# Side-chain changes in a minibinder against thymidylate kinase

The starting design is a 75-residue minibinder that lays its first helix against a target helix and its first strand alongside a target strand. The target is thymidylate kinase from Gammaproteobacteria.

Target sequence: MGSNYIVIEGLEGAGKTTARDVVVETLEQLGIRNMIFTREPGGTQLAEKLRSLVLDIRSVGDEVITDKAEVLMFYAARVQLVETVIKPALAQGIWVIGDRHDLSTQAYQGGRARH

Starting design: ESRLERAFRAFLLEILRAPLADPGYLATAEDEFPAIRITVDREPLPGGRVRHTYVYEARLADGSIRRLRVVVEEQ

A model of the two together, with the target as the first chain:
């Protein structure tokens, strides 16, 4: 049985720690201890810089990053992480447990979260 | 061990005995997927209670999808 990629998504405080703990405990019960943990955006040098561009206040001075540009930068960070970290780890028999912020609200951030 | 933890453990033990799909990747598409995706949602309820919804979704190597949805309400 080879290694697998397991992702936990949701807002902070939604219960992700409980889900992650059960995943880790179940893997350990099965004798699986060779695992790494990732977060998104992040996990590579490029992905961490993209995280900073999107999340830091005034990362580009007074320029406002558009919603579409933000989504593309999140996705670029994910592609880099998947291609350079996750896929190689899986090929080496290392399990990958990912923590992603709630992506289900991403398409509505401009319309739902604005008051 | 809570009811939630027992349900998750039982599902994971069942799923991890089967071949899972390799992670998919499409650079611009929302089809990028792990073999197992766990979505956790939290909804405040009247009276200070909270509803947690957990959806475990596993993609098997034969192309089928297995799901477990668990809802837990707490004070």
């Amino acid at each position: 049985m080879g290694s697998n990629y397991i992702v936990i998504e949701g807002l902070e405080g939604a219960g992700k720690t409980t889900a992650r703990d059960v995943v880790v405990e179940t893997l350990e019960q099965l004798g699986i201890r060779n695992m790494i943990f990732t977060r998104e955006p992040g996990g590579t040098q490029l992905a961490e810089k993209l995280r900073s561009l999107v999340l830091d206040i005034r990362s580009v001075g007074d320029e406002v990053i558009t919603d579409k540009a933000e989504v593309l930068m999140f996705y670029a960070a994910r592609v880099q992480l998947v291609e350079t970290v996750i896929k190689p780890a899986l090929a080496q028999g290392i399990w990958v447990i990912g923590d992603r912020h709630d992506l289900s609200t991403q398409a509505y951030q401009g319309g739902r979260a604005r008051h | 061990e809570s009811r939630l933890e027992r349900a998750f453990r039982a599902f994971l033990l069942e799923i991890l005995r089967a071949p899972l799909a390799d992670p998919g990747y499409l650079a611009t598409a929302e089809d990028e997927f792990p073999a197992i995706r766990i979505t956790v949602d939290r909804e405040p309820l009247p009276g200070g209670r909270v509803r947690h919804t957990y959806v475990y979704e596993a993609r098997l190597a034969d192309g089928s999808i297995r799901r477990l949805r668990v809802v837990v309400e707490e004070q």

Every structure, gain, loss and tie described here is a computational estimate, not a measurement.

On the binder's helix, Phe8, Leu12, Leu13 and Leu16 cover a mostly nonpolar patch formed by target Val22, Val23, Thr26, Leu27, Leu30 and Trp95, while binder Arg9 forms a salt bridge with target Glu25. Binder Ala35, Ile36, Ile38 and Val40 make backbone hydrogen bonds with target Tyr5, Val7 and Glu9. Below, residues belong to the binder unless marked as the target's.

## Step 1: isoleucine 38 to valine

Valine ranks worse than the starting design. Ile38 pairs with the backbone of target Val7 and Glu9 and rests against target Ile8. The variant cannot be placed reliably, so a loss of packing from the shorter side chain is only an inference.

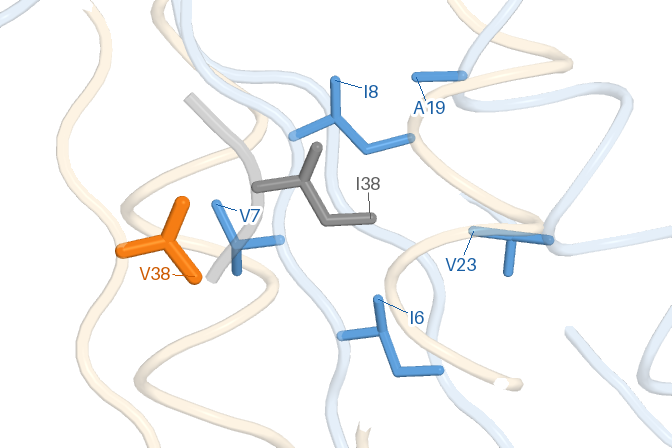
Isoleucine 38 to valine on the earlier pose, with the old side chain gray, the new one orange and target residues, including Ile6, Val7 and Ile8, blue. In every panel, a dashed line is a polar contact in that particular model; the discussion ignores those that don't recur across predictions.

## Step 2: isoleucine 38 to lysine, threonine 39 to glutamate, arginine 42 to leucine

The trio comes out behind in the prediction, and its placement is uncertain. Thr39 and Arg42 only graze the target, so a charge in Ile38's nonpolar site is a plausible cause, though not an isolated one.

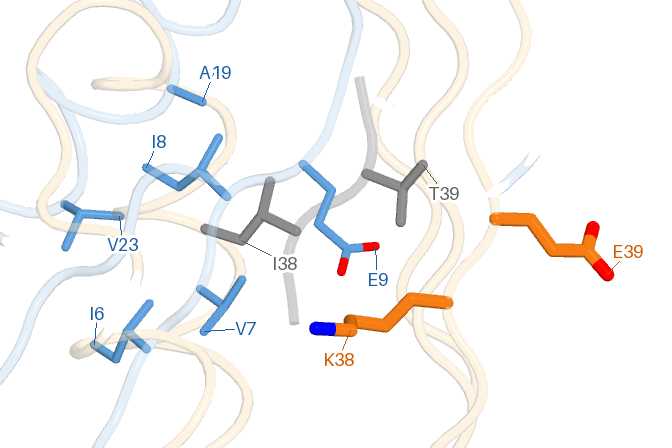
Isoleucine 38 to lysine and threonine 39 to glutamate on the earlier pose, near target Ile8 and Glu9.

## Step 3: leucine 20 to glutamate

Glutamate ranks better and is carried forward. Neither residue holds a target contact from this loop, so local contacts do not explain the gain. The binder shifts, bringing Phe8 onto target Val23 and Thr26 as Leu12 leaves them.

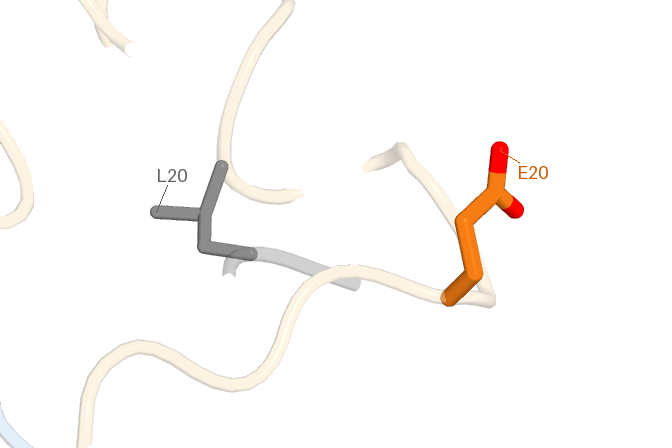
Leucine 20 to glutamate, with no target residue close enough to draw.

## Step 4: phenylalanine 8 to leucine, valine 40 to proline

The calculation strongly disfavors this pair against the best design so far. Leu8 still meets the target helix, but Pro40 loses valine's backbone bond to target Glu9 and its packing against target Ala14, Gly15 and Lys16. Proline lacks an amide hydrogen and may break the strand pairing.

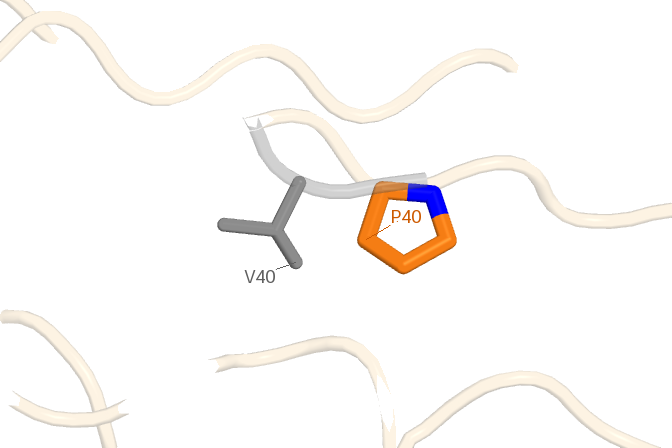
Valine 40 to proline, with no target residue within drawing range.

## Step 5: isoleucine 36 to valine

Valine here ranks far lower. Ile36 bonds to the backbone of target Tyr5 and Val7 and leans on target Ile6, whereas Val36 has no lasting contact and the binder sits differently. Isoleucine's extra carbon may help seat the strand.

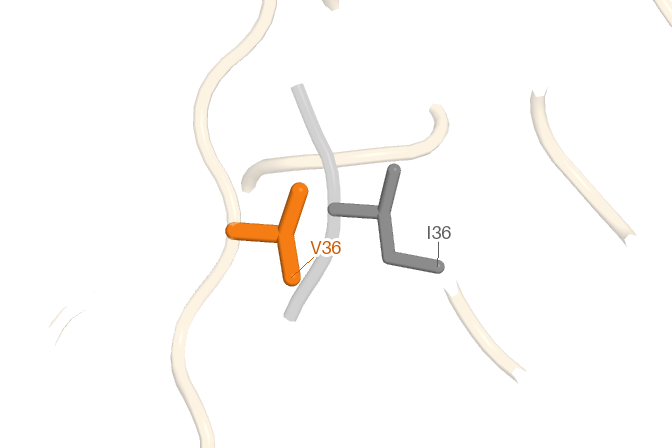
Isoleucine 36 to valine on the new pose, with no target residue nearby.

## Step 6: glutamate 32 to phenylalanine, proline 34 to tyrosine

The doubly aromatic variant is expected to be a weaker binder. Glu32's salt bridge to target Arg78 disappears, and position 34 moves its packing from target Tyr5 and Val7 to Ser3 and Ile6. New hydrogen bonds form, but apparently do not repay the rearrangement.

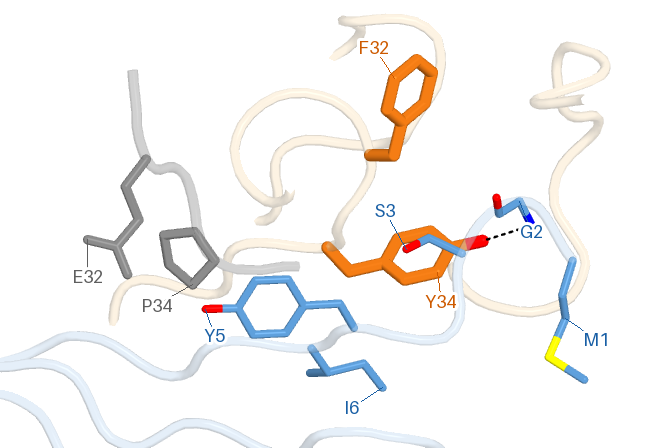
Proline 34 to tyrosine and glutamate 32 to phenylalanine, near target Ser3, Tyr5 and Ile6.

## Step 7: glutamate 5 to alanine, glutamate 32 to glycine, phenylalanine 33 to arginine

These changes come out ahead in the prediction, and all three are kept. Ala5 retains contact with target Val22 while removing a negative charge near target Glu25. Gly32 trades the salt bridge for a backbone hydrogen bond to target Arg100, and Arg33 only brushes target Tyr5. Less repulsion or a more flexible loop could contribute.

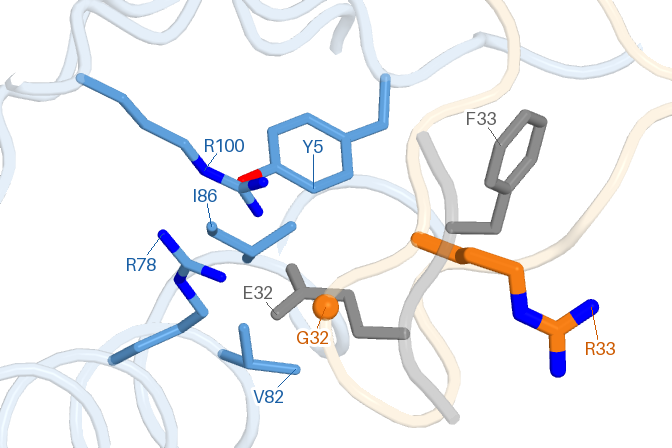
Glutamate 32 to glycine and phenylalanine 33 to arginine, near target Tyr5, Arg78 and Arg100.

## Step 8: phenylalanine 8 to leucine, threonine 28 to lysine

This pair ranks higher and gives the new best design so far. Leu8 sits against target Ala19 and Val22, Leu12 regains target Val23 and Thr26, and Arg9 again bridges to target Glu25. Position 28 makes no stable contact either way. The smaller leucine may let the helix settle, though lysine's share is unknown. Leucine's presence here also points toward proline as the trouble in step 4.

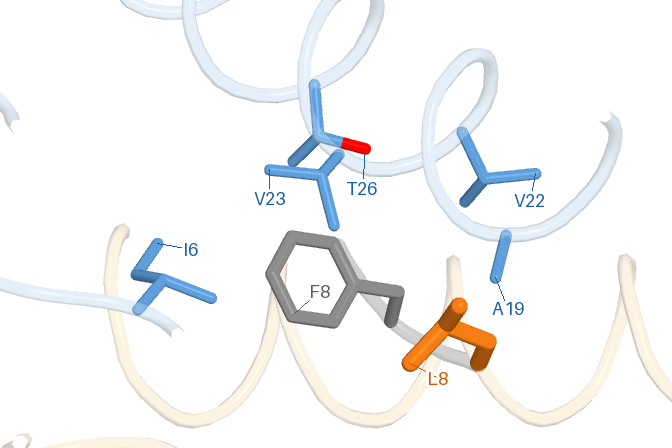
Phenylalanine 8 to leucine, near target Ala19, Val22, Val23 and Thr26.

## Step 9: arginine 17 to glutamine, proline 34 to leucine

Together these rank much worse. Gln17 gives up only marginal contacts, while Leu34 leaves target Tyr5 and Val7 for Ile6. Binder Ala27 also loses its hydrogen bond to target Asn4. Proline's rigid ring may be shaping this loop.

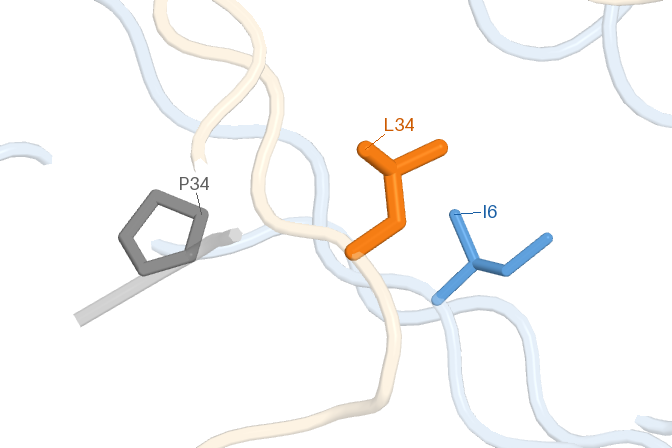
Proline 34 to leucine, beside target Ile6.

## Step 10: leucine 16 to valine, arginine 37 to methionine

The combination is disfavored by the calculation. Val16 keeps target Leu30 and adds target Leu27 and Trp95, but neutral Met37 cannot make arginine's salt bridge to target Glu9. That loss may outweigh the added packing.

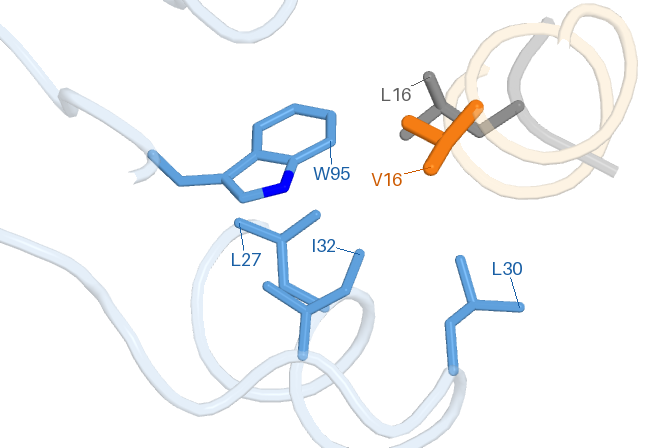
Leucine 16 to valine, near target Leu27, Leu30 and Trp95.

## Step 11: glutamate 1 to tryptophan

Tryptophan ranks about the same and is not kept. Neither side chain engages the target consistently from the chain's end, which may explain the indifference.

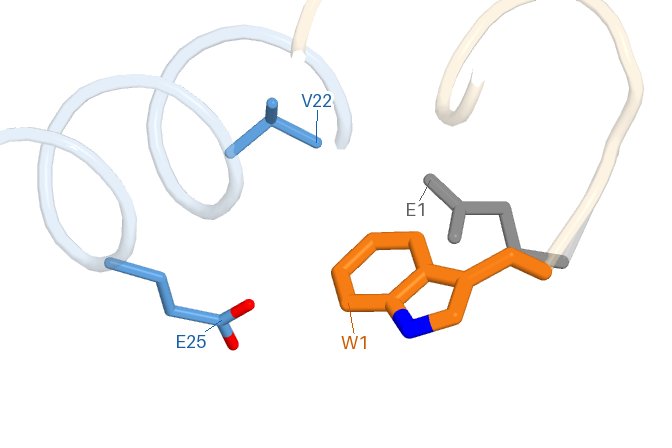
Glutamate 1 to tryptophan, with target Val22 and Glu25.

## Step 12: leucine 13 to valine, leucine 16 to glutamate

This variant ranks lower. Leu13 lies against target Thr26 and Leu30, and Leu16 shares the latter, but neither replacement holds a contact. A shorter side chain and a charged one probably suit this greasy patch poorly.

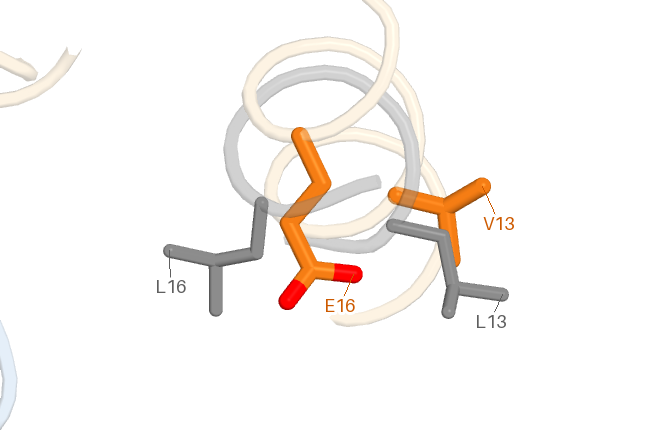
Leucine 16 to glutamate and leucine 13 to valine, with no target residue near enough to show.

## Step 13: proline 19 to glutamate

Glutamate comes out about level in the prediction, so proline stays. Neither has a persistent target contact, and the contacts gained and lost elsewhere seem to balance.

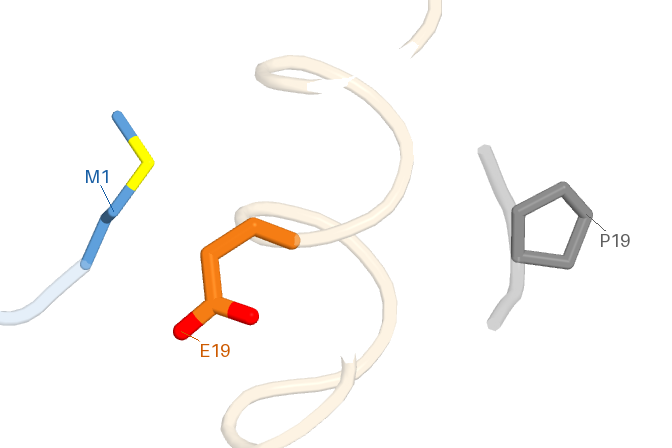
Proline 19 to glutamate, with target Met1.

## Step 14: arginine 17 to tyrosine, glycine 32 to phenylalanine, proline 34 to methionine

The result is expected to be a much weaker binder. Tyr17 gains packing against target Leu30, as does Phe32 against target Tyr5. However, Met34 moves onto target Ile6, and Ala27 and Ala35 lose their backbone bonds to target Asn4 and Tyr5. A displaced loop may again be the cost.

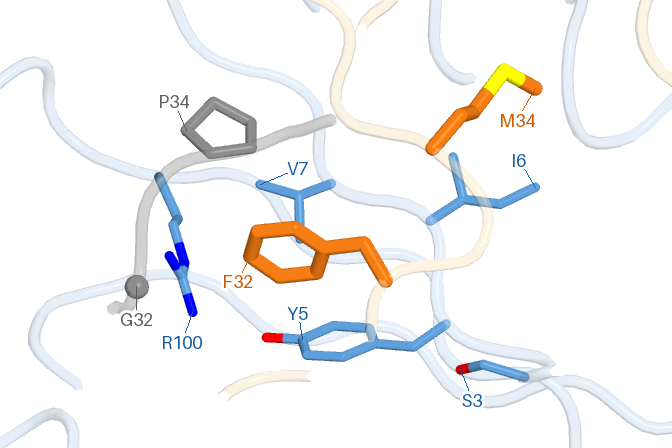
Proline 34 to methionine and glycine 32 to phenylalanine, near target Tyr5, Ile6 and Val7.

## Step 15: tyrosine 54 to glutamate

Glutamate is favored by the calculation and is carried forward. On the second strand, Tyr54 touches target Leu11, whereas Glu54 has no regular partner. The benefit may be indirect: Arg9 gains a hydrogen bond to target Thr26, Arg37 adds packing with target Glu9, and Val40 reaches target Lys16.

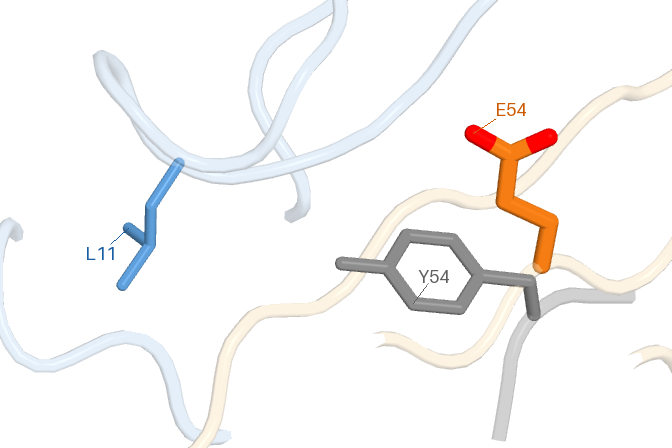
Tyrosine 54 to glutamate, beside target Leu11.

## Step 16: alanine 5 to leucine, arginine 37 to leucine

The two leucines come out far behind in the prediction, with no reliable placement. Ala5 only skims target Val22, while Arg37 lies across target Val7 and pairs with target Glu9. Losing that salt bridge would fit step 10, although neither step isolates it.

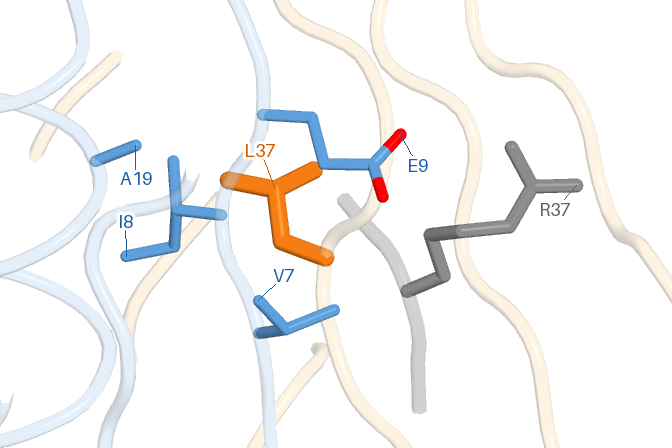
Arginine 37 to leucine on the earlier pose, near target Val7, Ile8 and Glu9.

## Step 17: aspartate 41 to leucine

Leucine leaves the ranking essentially unchanged and is not adopted. Both residues only graze target Ala14, suggesting that their chemistry matters little here.

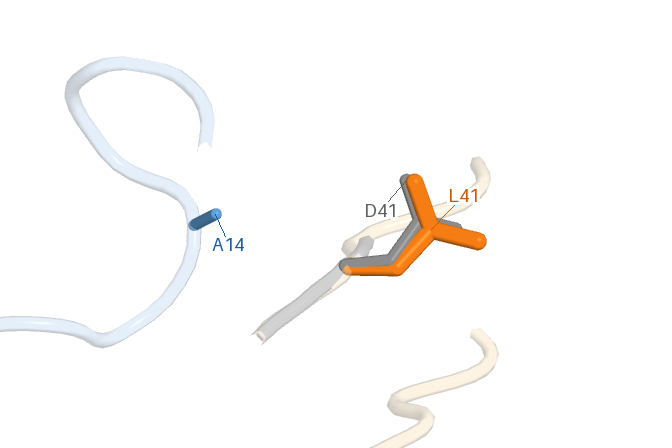
Aspartate 41 to leucine, beside target Ala14.

## Step 18: leucine 16 to glutamate, leucine 26 to phenylalanine, proline 34 to tyrosine

This set ranks far worse. Glu16 loses leucine's contacts with target Leu30 and Trp95, and Phe26 loses target Asn4. Tyr34 keeps proline's partners, target Tyr5 and Val7, so the damage may lie in the other changes or in the loop's shape.

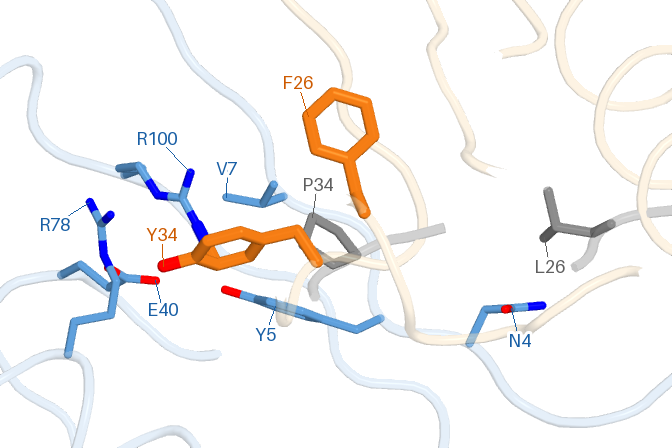
Proline 34 to tyrosine and leucine 26 to phenylalanine, near target Asn4, Tyr5 and Val7.

## The resulting design

The best design overall comes from step 15 and ranks far better than the start, with a confidently predicted interface. It carries Ala5, Leu8, Glu20, Lys28, Gly32, Arg33 and Glu54.

Final sequence: ESRLARALRAFLLEILRAPEADPGYLAKAEDGRPAIRITVDREPLPGGRVRHTEVYEARLADGSIRRLRVVVEEQ

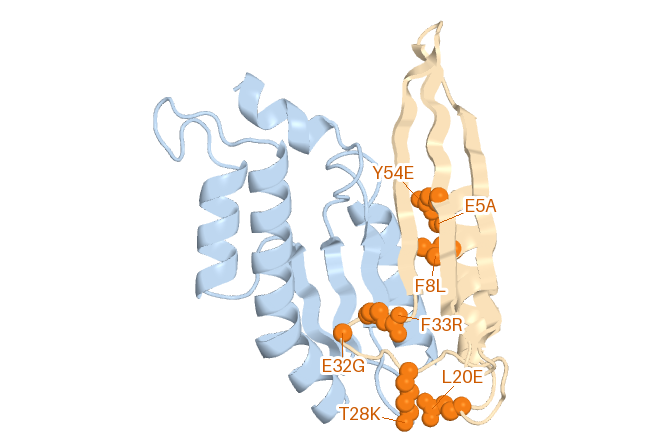
The whole final complex, with the target pale blue, the binder pale orange and side chains that differ from the start as orange spheres.

## What this target wants from a binder

The predictions favor a strand paired with target Tyr5, Val7 and Glu9, with isoleucine at binder positions 36 and 38, where even valine ranks lower. Combined changes suggest keeping proline at 34, a positive arginine at 37 opposite target Glu9, and a residue such as valine at 40 that can continue the backbone pairing.

On the helix, they favor leucines at 8, 12, 13 and 16 over the target's nonpolar patch, with Arg9 reaching target Glu25. Glutamate is preferred at 20 and 54, though neither contacts the target consistently.

The disfavored variants suggest avoiding charge at 16 or 38, proline at 40, nonpolar replacements at 37 and bulky replacements at 34, with the caution that each appears only alongside other changes.